Q: The target is a GPP34 family phosphoprotein from Rhodococcus rhodnii, possibly one domain of it.
Target sequence: MAATPTLAEDLLLLLFDPRSGTIAGEGTLFYTLGGAILAELARSGKVTVEGRRVATADTTPPADPFLAEQWERIGARPRSVQTVIAEVGPRLRAPVLDRLVERGDIRLTAISRG
The binder is a minibinder, a short strand followed by three helices.
Starting binder sequence: MEEIYELNVDLSEAEEKYEERRESLRSFFEDAKESGKAEEVKEVFEAFFELIKEEDPDPESSAAKQQKAFLEELL

The two are predicted to dock like this:
Amino acid sequence: MAATPTLAEDLLLLLFDPRSGTIAGEGTLFYTLGGAILAELARSGKVTVEGRRVATADTTPPADPFLAEQWERIGARPRSVQTVIAEVGPRLRAPVLDRLVERGDIRLTAISRG
Amino acid sequence: MEEIYELNVDLSEAEEKYEERRESLRSFFEDAKESGKAEEVKEVFEAFFELIKEEDPDPESSAAKQQKAFLEELL
């Protein structure tokens, strides 16, 4: 069976504007992606979230290496969800876009200088 | 430098691709409810929504609208 897209992949894809090819909310994208990672880990029981604090809840990492990398960064000591989102999110744009390209959902069409 | 990406379908097919992703998102939220994790997921969404509002306080921004849509799917 093909792997199910991560929540981060689904959310990022839904932020595309099909007419312009731009991503809605680029300035806050890493918060969205960081939140998506935590939400997926919470759903699968790999972290617990209580009182706006998050900690890893299982000694077995997620099977997906991408999720496992982020899970390792969170750690077992309870931390503010906001802080963890801010730490995890900044490097997620590129790997999530890469996963969308690999799946065939999007393609790189140009590189421009801003 | 910015990379420019586009959907790997023409515009006439883009709505079908988006609906596929919306269904995947709905399935995620249903799984969270069935596994008893809905409140933890909601706390995460509320937390990142608050962070985004601090950076971009315009409730009519594209990001604010999409966050609202995500929360409505959870409820």
């Amino acid at each position: 069976m093909a792997a199910t897209p991560t929540l981060a992949e689904d959310l990022l894809l839904l932020l595309f504007d099909p007419r312009s090819g731009t991503i809605a909310g680029e300035g806050t994208l890493f918060y969205t992606l960081g939140g998506a990672i935590l939400a997926e880990l919470a759903r699968s029981g790999k972290v617990t979230v209580e009182g706006r604090r998050v900690a890893t809840a299982d000694t077995t990492p997620p099977a997906d290496p991408f999720l496992a990398e982020q899970w390792e960064r969170i750690g077992a000591r309870p931390r503010s969800v906001q802080t963890v989102i801010a730490e995890v999110g900044p490097r997620l744009r590129a790997p999530v876009l890469d996963r969308l390209v690999e799946r065939g959902d999007i393609r790189l069409t140009a590189i421009s200088r801003g | 430098m910015e990379e420019i990406y586009e959907l790997n379908v023409d515009l006439s097919e883009a709505e079908e691709k988006y609906e596929e992703r919306r269904e995947s998102l709905r399935s995620f939220f249903e799984d969270a409810k069935e596994s008893g994790k809905a409140e933890e997921v909601k706390e995460v969404f509320e937390a990142f929504f608050e962070l985004i509002k601090e950076e971009d306080p315009d409730p009519e921004s594209s990001a604010a609208k999409q966050q609202k849509a995500f929360l409505e799917e959870l409820l």
What does the target's site look like?

A: It is mostly greasy, with charges around it. Target helices offer Leu7, Leu11, Leu14, Ala39 and Ile85, and a target strand offers Ile106 and Leu108. The charges include Asp10, Arg43, Arg52, Asp105 and Arg107. Every structure and every binding effect discussed here is computed; none has been measured. Each design is compared with the parent, the best so far, and replaces it only if predicted to be better.

Q: The first design has Met1→Asn. Met1, in the binder's leading loop, packs against the target's Arg113. What likely happens to binding?

A: It likely stays put, and the parent is kept. Asn1 has no lasting contact with the target. The chain end probably contributes little, so a small polar residue costs little there.

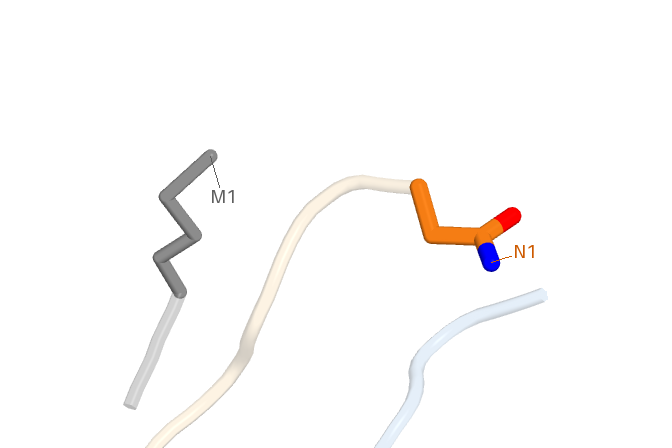
Close-up of Met1→Asn, old side chain gray and new one orange, the old binder laid onto the new pose; none of the target's residues, blue in these views, is close enough to be drawn. Dashes in these pictures mark polar contacts in a single prediction; the description keeps to bonds found in a majority of the models.

Q: Next is Ala63→Arg on the third helix. Ala63 only comes near the target's Gly25 and Thr28. Is the mutation expected to be affinity-enhancing or affinity-reducing?

A: Expected to be neither, so the parent stays. Arg63 now rests on the target's Ala24, but its charge finds no partner, which may be why the longer side chain gains nothing.

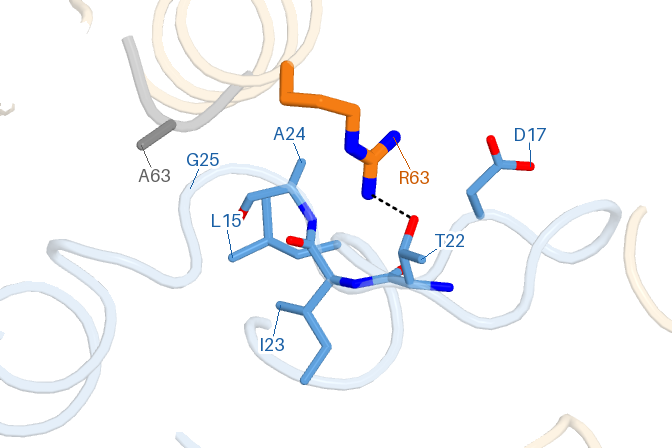
Close-up of Ala63→Arg, the old binder laid onto the new pose, with target residues including Leu15, Asp17 and Ala24.

Q: The next design combines Tyr18→Arg + Arg21→Trp + Arg22→Gln + Ala63→Gly. Tyr18 packs on the target's Leu14 and Pro18, and its side chain hydrogen-bonds to the backbone of Phe16. Arg21 pairs with Asp10 and lies on Leu13 and Leu14; Arg22 also touches Leu14. Does predicted binding drop?

A: No, it holds steady, and the parent is unchanged. Arg18 still reaches Leu14 and the backbone of Phe16, Trp21 keeps the leucines but loses the salt bridge, and Gln22 stays on Leu14. Gly63 gains a backbone hydrogen bond with Gly25. Gains and losses may simply offset each other.

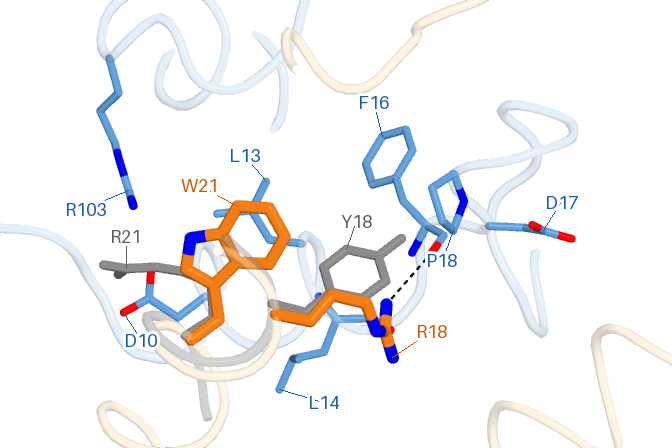
Close-up of Tyr18→Arg and Arg21→Trp, with target residues including Asp10, Leu13, Leu14 and Phe16.

Q: Now Phe48→Met, on the second helix. Phe48 packs on the target's Thr32 and Gly35. Is it predicted to be an upgrade?

A: Yes, an upgrade, and Met48 joins the parent. It keeps Thr32 and Gly35 and adds Tyr31. Methionine is greasy but more flexible than phenylalanine, which may help it settle here.

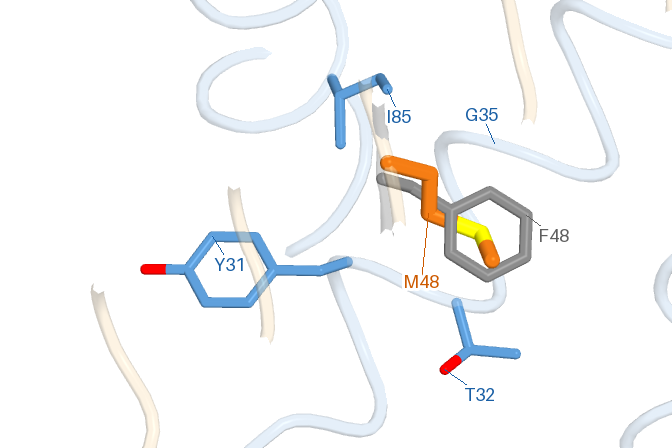
Close-up of Phe48→Met, with the target's Tyr31, Thr32, Gly35 and Ile85.

Q: The next design has Tyr5→Lys + Glu46→Trp + Ala47→Leu + Met48→Asn. Tyr5, on the binder's strand, packs among the target's Phe16, Leu97, Val101, Ile106 and Leu108. Glu46 pairs with Arg52. Ala47 touches Arg52 and Val81 and has a backbone hydrogen bond to Gln82. Met48 sits on Tyr31, Thr32 and Gly35. What likely happens to binding?

A: It likely goes down, so none of these is kept. Lys5 retains only Leu108, Trp46 finds no lasting contact, Leu47 loses the bond to Gln82, and Asn48 holds only Tyr31. A charged lysine suits a greasy pocket poorly, though the four changes can't be judged separately.

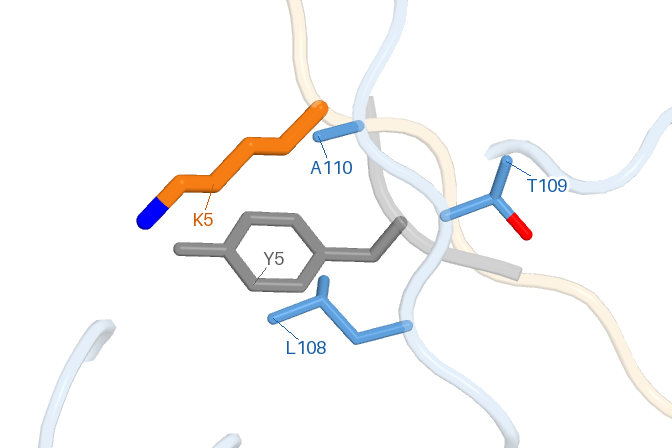
Close-up of Tyr5→Lys, the old binder laid onto the new pose, with the target's Leu108, Thr109 and Ala110.

Q: Then Lys17→Phe + Ala64→Val. Lys17, on the first helix, packs on the target's Leu13 and pairs with Asp105. Ala64, on the third, has no steady contact. Is the pair expected to be enhancing or reducing?

A: Expected to be enhancing, and both mutations are carried forward. Phe17 gives up the salt bridge but still packs on Leu13 and Asp105, while Val64 now meets Ala24. Added greasy surface may be the reason; the pair doesn't show which residue matters more.

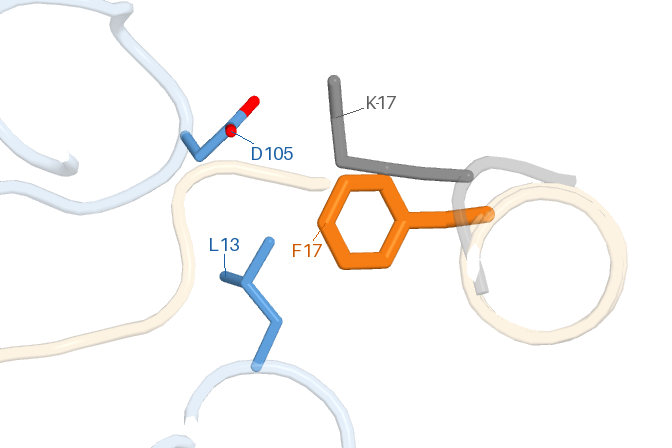
Close-up of Lys17→Phe, with the target's Leu13 and Asp105.

Q: Next, Ser24→Arg on the first helix. Ser24 hydrogen-bonds to the target's Asp10. Does predicted binding drop?

A: No, it holds steady, and Ser24 remains in the parent. Arg24 forms a salt bridge with Asp10 and packs on Pro5, while Phe17 loses its contact with Asp105. The contacts don't clearly explain why the new charge pair brings no gain.

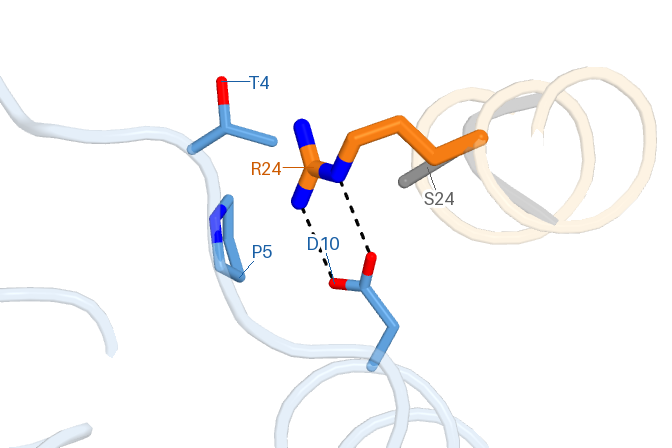
Close-up of Ser24→Arg, with the target's Thr4, Pro5 and Asp10.

Q: Ser24→Arg returns in company: Glu3→Ser + Ile4→Pro + Ser24→Arg + Gln67→Leu. Glu3 packs on the target's Leu108. Ile4 has backbone hydrogen bonds with Thr109 and Ala110 and packs on Ala110. Gln67, on the third helix, lies on Leu11 and Leu15 and hydrogen-bonds to the backbone of Leu11. Is this predicted to be an upgrade?

A: Yes, an upgrade, and all four enter the parent. The Ser3 side chain hydrogen-bonds to the backbone of Gly21, Pro4 keeps its backbone bonding to Thr109, Arg24 pairs with Asp10, and Leu67 packs on Leu11, Leu14 and Leu15. Leucine plausibly suits that greasy patch better than glutamine, but the gain belongs to the group.

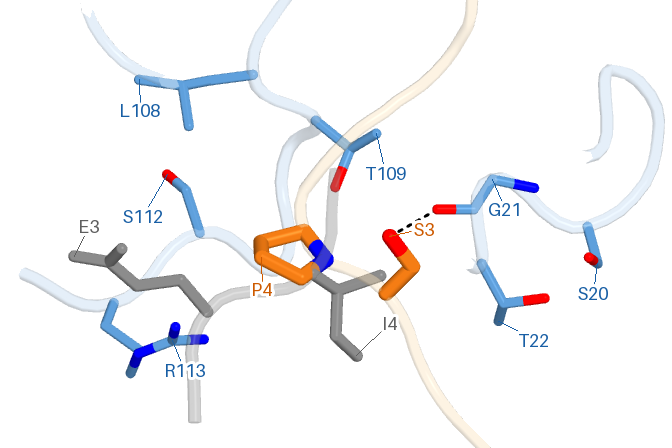
Close-up of Glu3→Ser and Ile4→Pro, with target residues including Gly21, Thr22, Thr109 and Ser112.

Q: Now Val44→Ile + Glu55→Ala, both on the second helix. Val44 packs on the target's Gly35, Leu38, Ala39 and Val49; Glu55 rests on Thr28 and Tyr31. What likely happens to binding?

A: It likely stays put, and the parent is kept. Ile44 holds the same neighbors as valine, and Ala55 stays only loosely near Thr28 and Tyr31. Isoleucine is just slightly larger than valine and equally greasy, so a small effect is plausible.

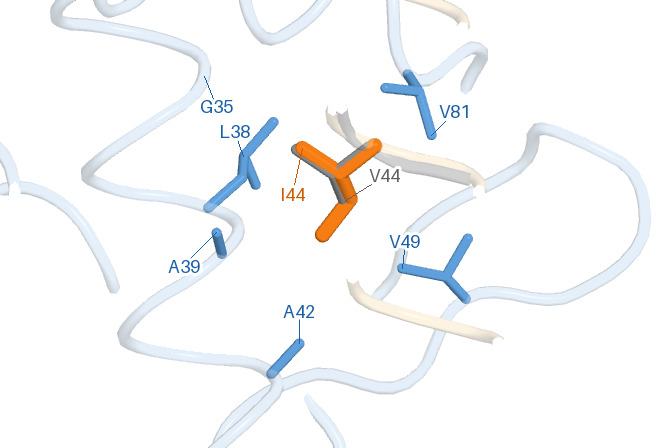
Close-up of Val44→Ile, with target residues including Gly35, Leu38, Ala39 and Val49.

Q: The next design has Leu11→Val + Val41→Glu + Ala47→Leu + Glu50→Thr. Leu11 packs on the target's Pro18 and Arg19, and Val41 on Arg43. Ala47 touches Arg52 and Val81 and bonds through its backbone to Gln82. Glu50 pairs with Arg52 and hydrogen-bonds to Gln82. Enhancing or reducing?

A: Expected to be reducing, by a wide margin, so all four are dropped. Val11 hardly reaches Pro18 and Arg19, Glu41 packs on Ala39 and Arg43, Leu47 keeps only Val81, and Thr50 touches nothing steadily. Losing the negative charge opposite Arg52 may hurt, but the blame is shared.

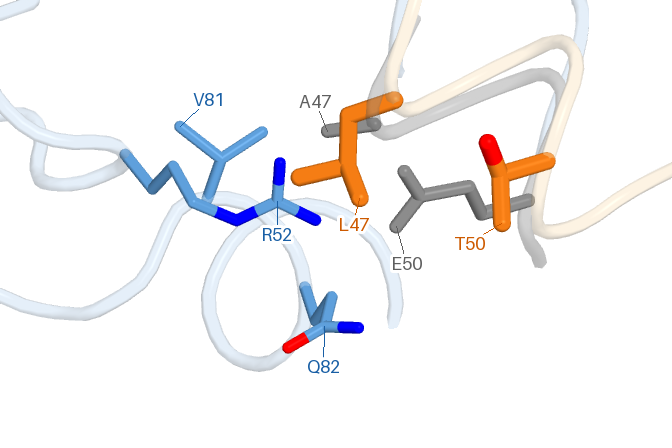
Close-up of Ala47→Leu and Glu50→Thr, with the target's Arg52, Val81 and Gln82.

Q: Next, Glu2→Lys + Leu7→Glu + Phe17→Tyr + Leu51→Pro. Glu2 is merely near the target's Ile111. Leu7, on the strand, packs on Phe16 and Pro18; Phe17 on Leu13 and Asp105; Leu51, on the second helix, on Tyr31, Gln82 and Ile85. Does predicted binding drop?

A: Yes, it drops sharply, and the parent stands. Lys2 makes no steady contact, Glu7 stays by Phe16 and Pro18, and Tyr17 adds a hydrogen bond to Asp105. Pro51 keeps only Tyr31. Proline tends to disrupt helices, a likely contributor that this group can't isolate.

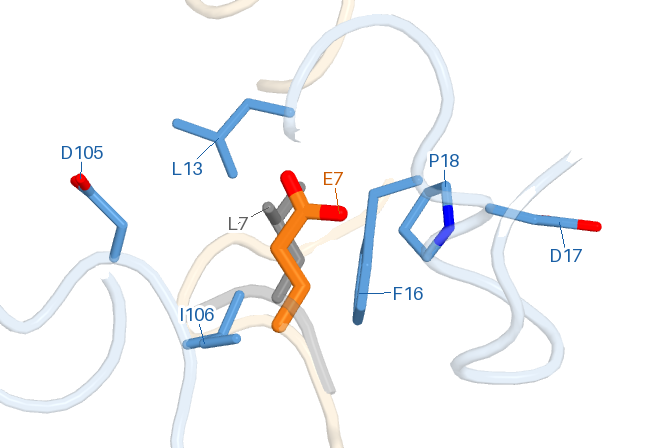
Close-up of Leu7→Glu, with target residues including Leu13, Phe16, Pro18 and Ile106.

Q: Then Pro4→Ser + Tyr5→Leu + Glu6→Gln + Phe28→Asp. Pro4 bonds through its backbone to the target's Thr109 and packs on Ser112. Tyr5 fills its greasy pocket. Glu6 pairs with Arg107 by backbone and by charge. Phe28, on the first helix, packs on Leu7, Ala39, Glu40 and Arg43. Is this predicted to be an upgrade?

A: No, a downgrade, and a large one; nothing is kept. Ser4 retains Thr109, Leu5 loses Val101 and Ile106, and Gln6 swaps the salt bridge for a hydrogen bond. Asp28 is left merely near Arg43. A small charged residue can't replace phenylalanine's greasy bulk, which may account for part of the loss.

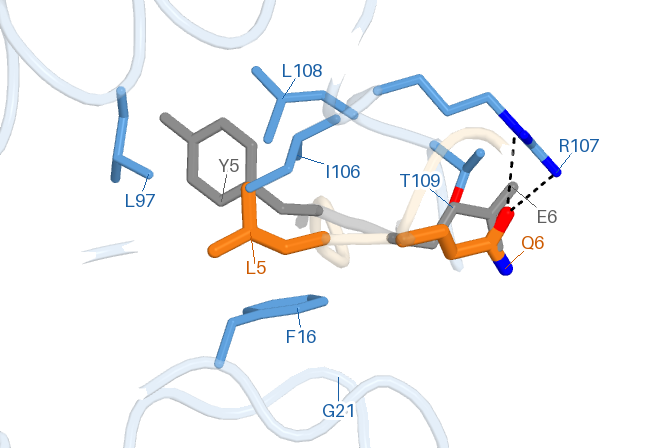
Close-up of Tyr5→Leu and Glu6→Gln, with target residues including Phe16, Leu97, Arg107 and Leu108.

Q: Now Ser3→Glu + Leu11→Asp + Val44→Ile + Ala47→Ser. In the parent, Ser3 touches the target's Gly21 and Thr22, Leu11 packs on Pro18 and Arg19, Val44 on Gly35, Leu38, Ala39 and Val49, and Ala47 on Arg52 and Val81. What likely happens to binding?

A: It likely goes down, and the parent stays. Glu3 loses Gly21 and Thr22, Asp11 has no steady contact, Ile44 keeps its neighbors, and Ser47 gains a hydrogen bond to Arg52. Swapping greasy Leu11 for an acid is a plausible cause, not an isolated one.

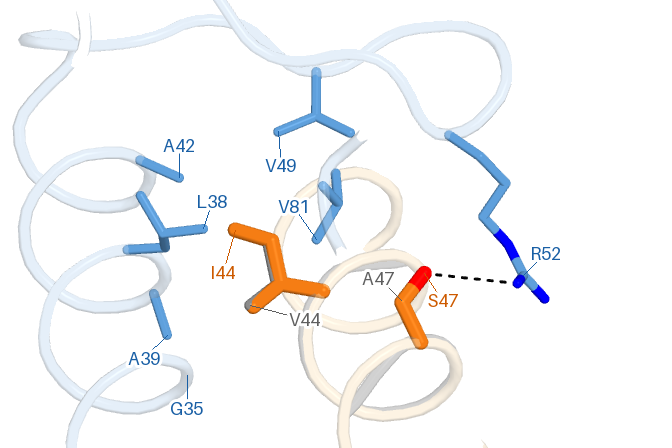
Close-up of Val44→Ile and Ala47→Ser, with target residues including Leu38, Val49, Arg52 and Val81.

Q: Next, Ser3→Glu + Arg24→Ser. Ser3 hydrogen-bonds to the backbone of the target's Gly21; Arg24 pairs with Asp10 and packs on Pro5. Enhancing or reducing?

A: Expected to be reducing, so Ser3 and Arg24 remain. Glu3 holds nothing steadily, and Ser24 keeps just a hydrogen bond to Asp10. Losing the charge pair with Asp10 may matter, but the two changes are not separated.

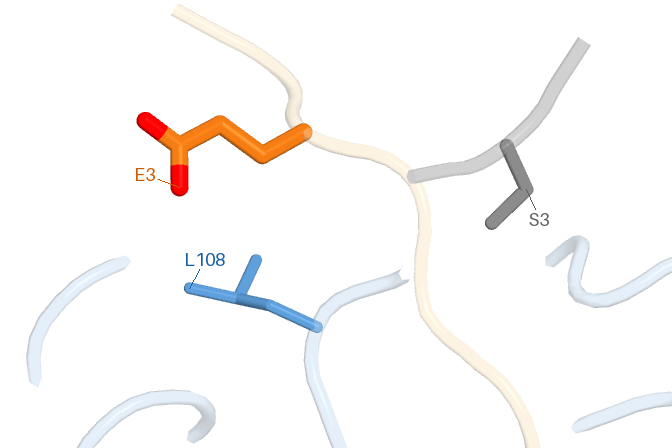
Close-up of Ser3→Glu, the old binder laid onto the new pose, with the target's Leu108.

Q: Four mutations on the second helix follow: Glu43→Ala + Phe45→Tyr + Leu51→Arg + Ile52→Val. Glu43 packs on the target's Val49 and hydrogen-bonds to the backbone of Arg52. Phe45 packs on Leu7 and Ala39, Leu51 on Tyr31, Gln82 and Ile85, and Ile52 on Thr28 and Tyr31. Does predicted binding drop?

A: Yes, it drops a long way, and all four are discarded. Ala43 is barely in reach of Val49, Tyr45 keeps its neighbors, Arg51 bonds to Tyr31 but loses Ile85, and Val52 loses Tyr31. A charged arginine in leucine's greasy place is one likely cost among several.

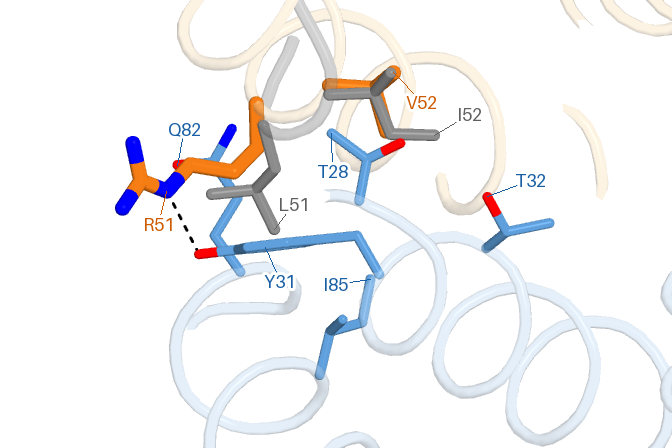
Close-up of Leu51→Arg and Ile52→Val, with target residues including Thr28, Tyr31, Gln82 and Ile85.

Q: Now Tyr18→Phe + Leu25→Val + Glu55→Ala + Ala63→Arg. Tyr18 packs on the target's Leu14 and Pro18 and hydrogen-bonds to the backbone of Phe16. Leu25 packs on Leu7, Asp10, Leu11 and Leu14, Glu55 on Thr28 and Tyr31, and Ala63 is only near Leu14, Leu15 and Ala24. Is this predicted to be an upgrade?

A: Yes, an upgrade, and all four join the parent. Phe18 keeps its packing without the hydrogen bond, Val25 keeps Leu7 and Leu11, and Ala55 makes only loose contact. Arg63 packs on Phe16 and Ala24 and now pairs with Asp17. That salt bridge, absent when Ala63→Arg was tried alone, may help, but the credit is shared.

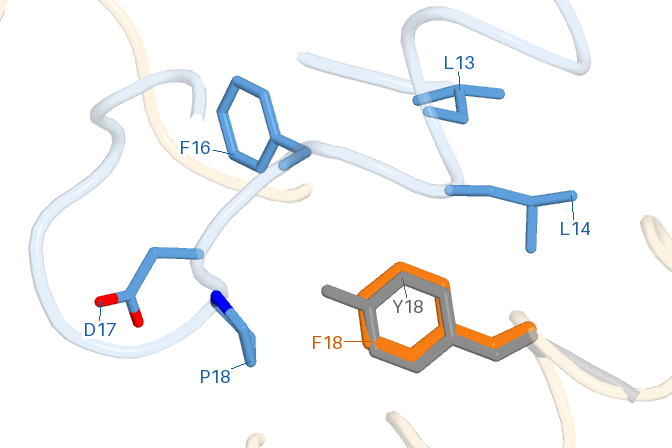
Close-up of Tyr18→Phe, with target residues including Leu13, Leu14, Phe16 and Pro18.

Q: Next, Phe45→Met, on the second helix. Phe45 packs on the target's Leu7 and Ala39. What likely happens to binding?

A: It likely stays put, and Phe45 is retained. Met45 sits only loosely by Ala39 and loses Leu7, while Ala47 picks up packing on Gln82. The contacts alone would suggest a loss, so they don't explain the level result.

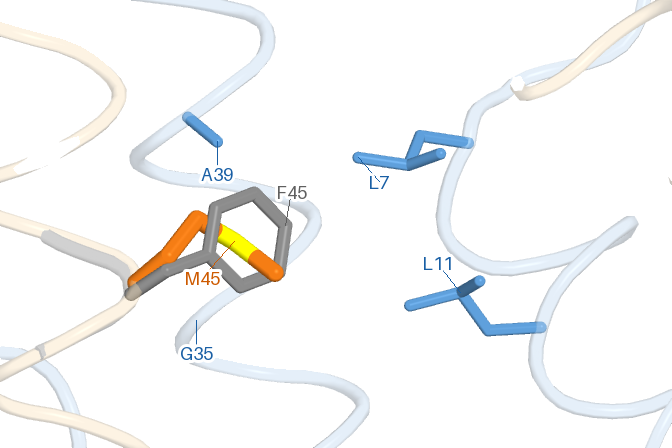
Close-up of Phe45→Met, with the target's Leu7, Leu11, Gly35 and Ala39.

Q: Which design ends up best?

A: The one that brought in Phe18, Val25, Ala55 and Arg63, on top of Ser3, Pro4, Phe17, Arg24, Met48, Val64 and Leu67. It is predicted to bind far better than the starting design.
Final binder sequence: MESPYELNVDLSEAEEFFEERRERVRSFFEDAKESGKAEEVKEVFEAMFELIKEADPDPESSRVKQLKAFLEELL

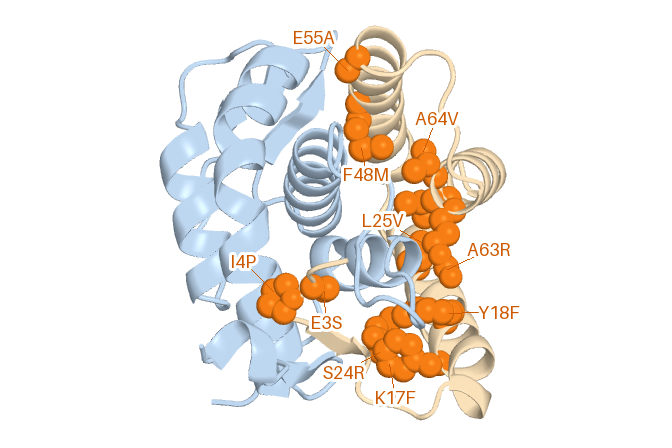
The whole final complex, target pale blue and binder pale orange, with the side chains that differ from the start as orange spheres.

Q: So what does this target want from a binder?

A: The predictions favor greasy side chains facing the target's greasy patches: Tyr5 and Leu7 on the strand, Leu11, Phe17 and Phe28 on the first helix, Val44, Met48 and Leu51 on the second, and Leu67 on the third. Only Met48 is shown to help by itself. Position 44 seems to accept isoleucine, and position 45 methionine.

Charges are favored where they meet a partner: Glu6 with the target's Arg107, Glu50 with Arg52, Arg24 with Asp10, and Arg63 with Asp17. Arg24 and Arg63 gave no gain when introduced alone, so their value is uncertain. Ser3 looks preferable to glutamate in the later parent, and position 1 tolerates change.

What to avoid is polar or charged residues at 5, 7, 11, 28 and 51, proline within the second helix, and the loss of Glu43 or Glu50 near Arg52. Those warnings come from groups of mutations, so each is a lean rather than a proven rule.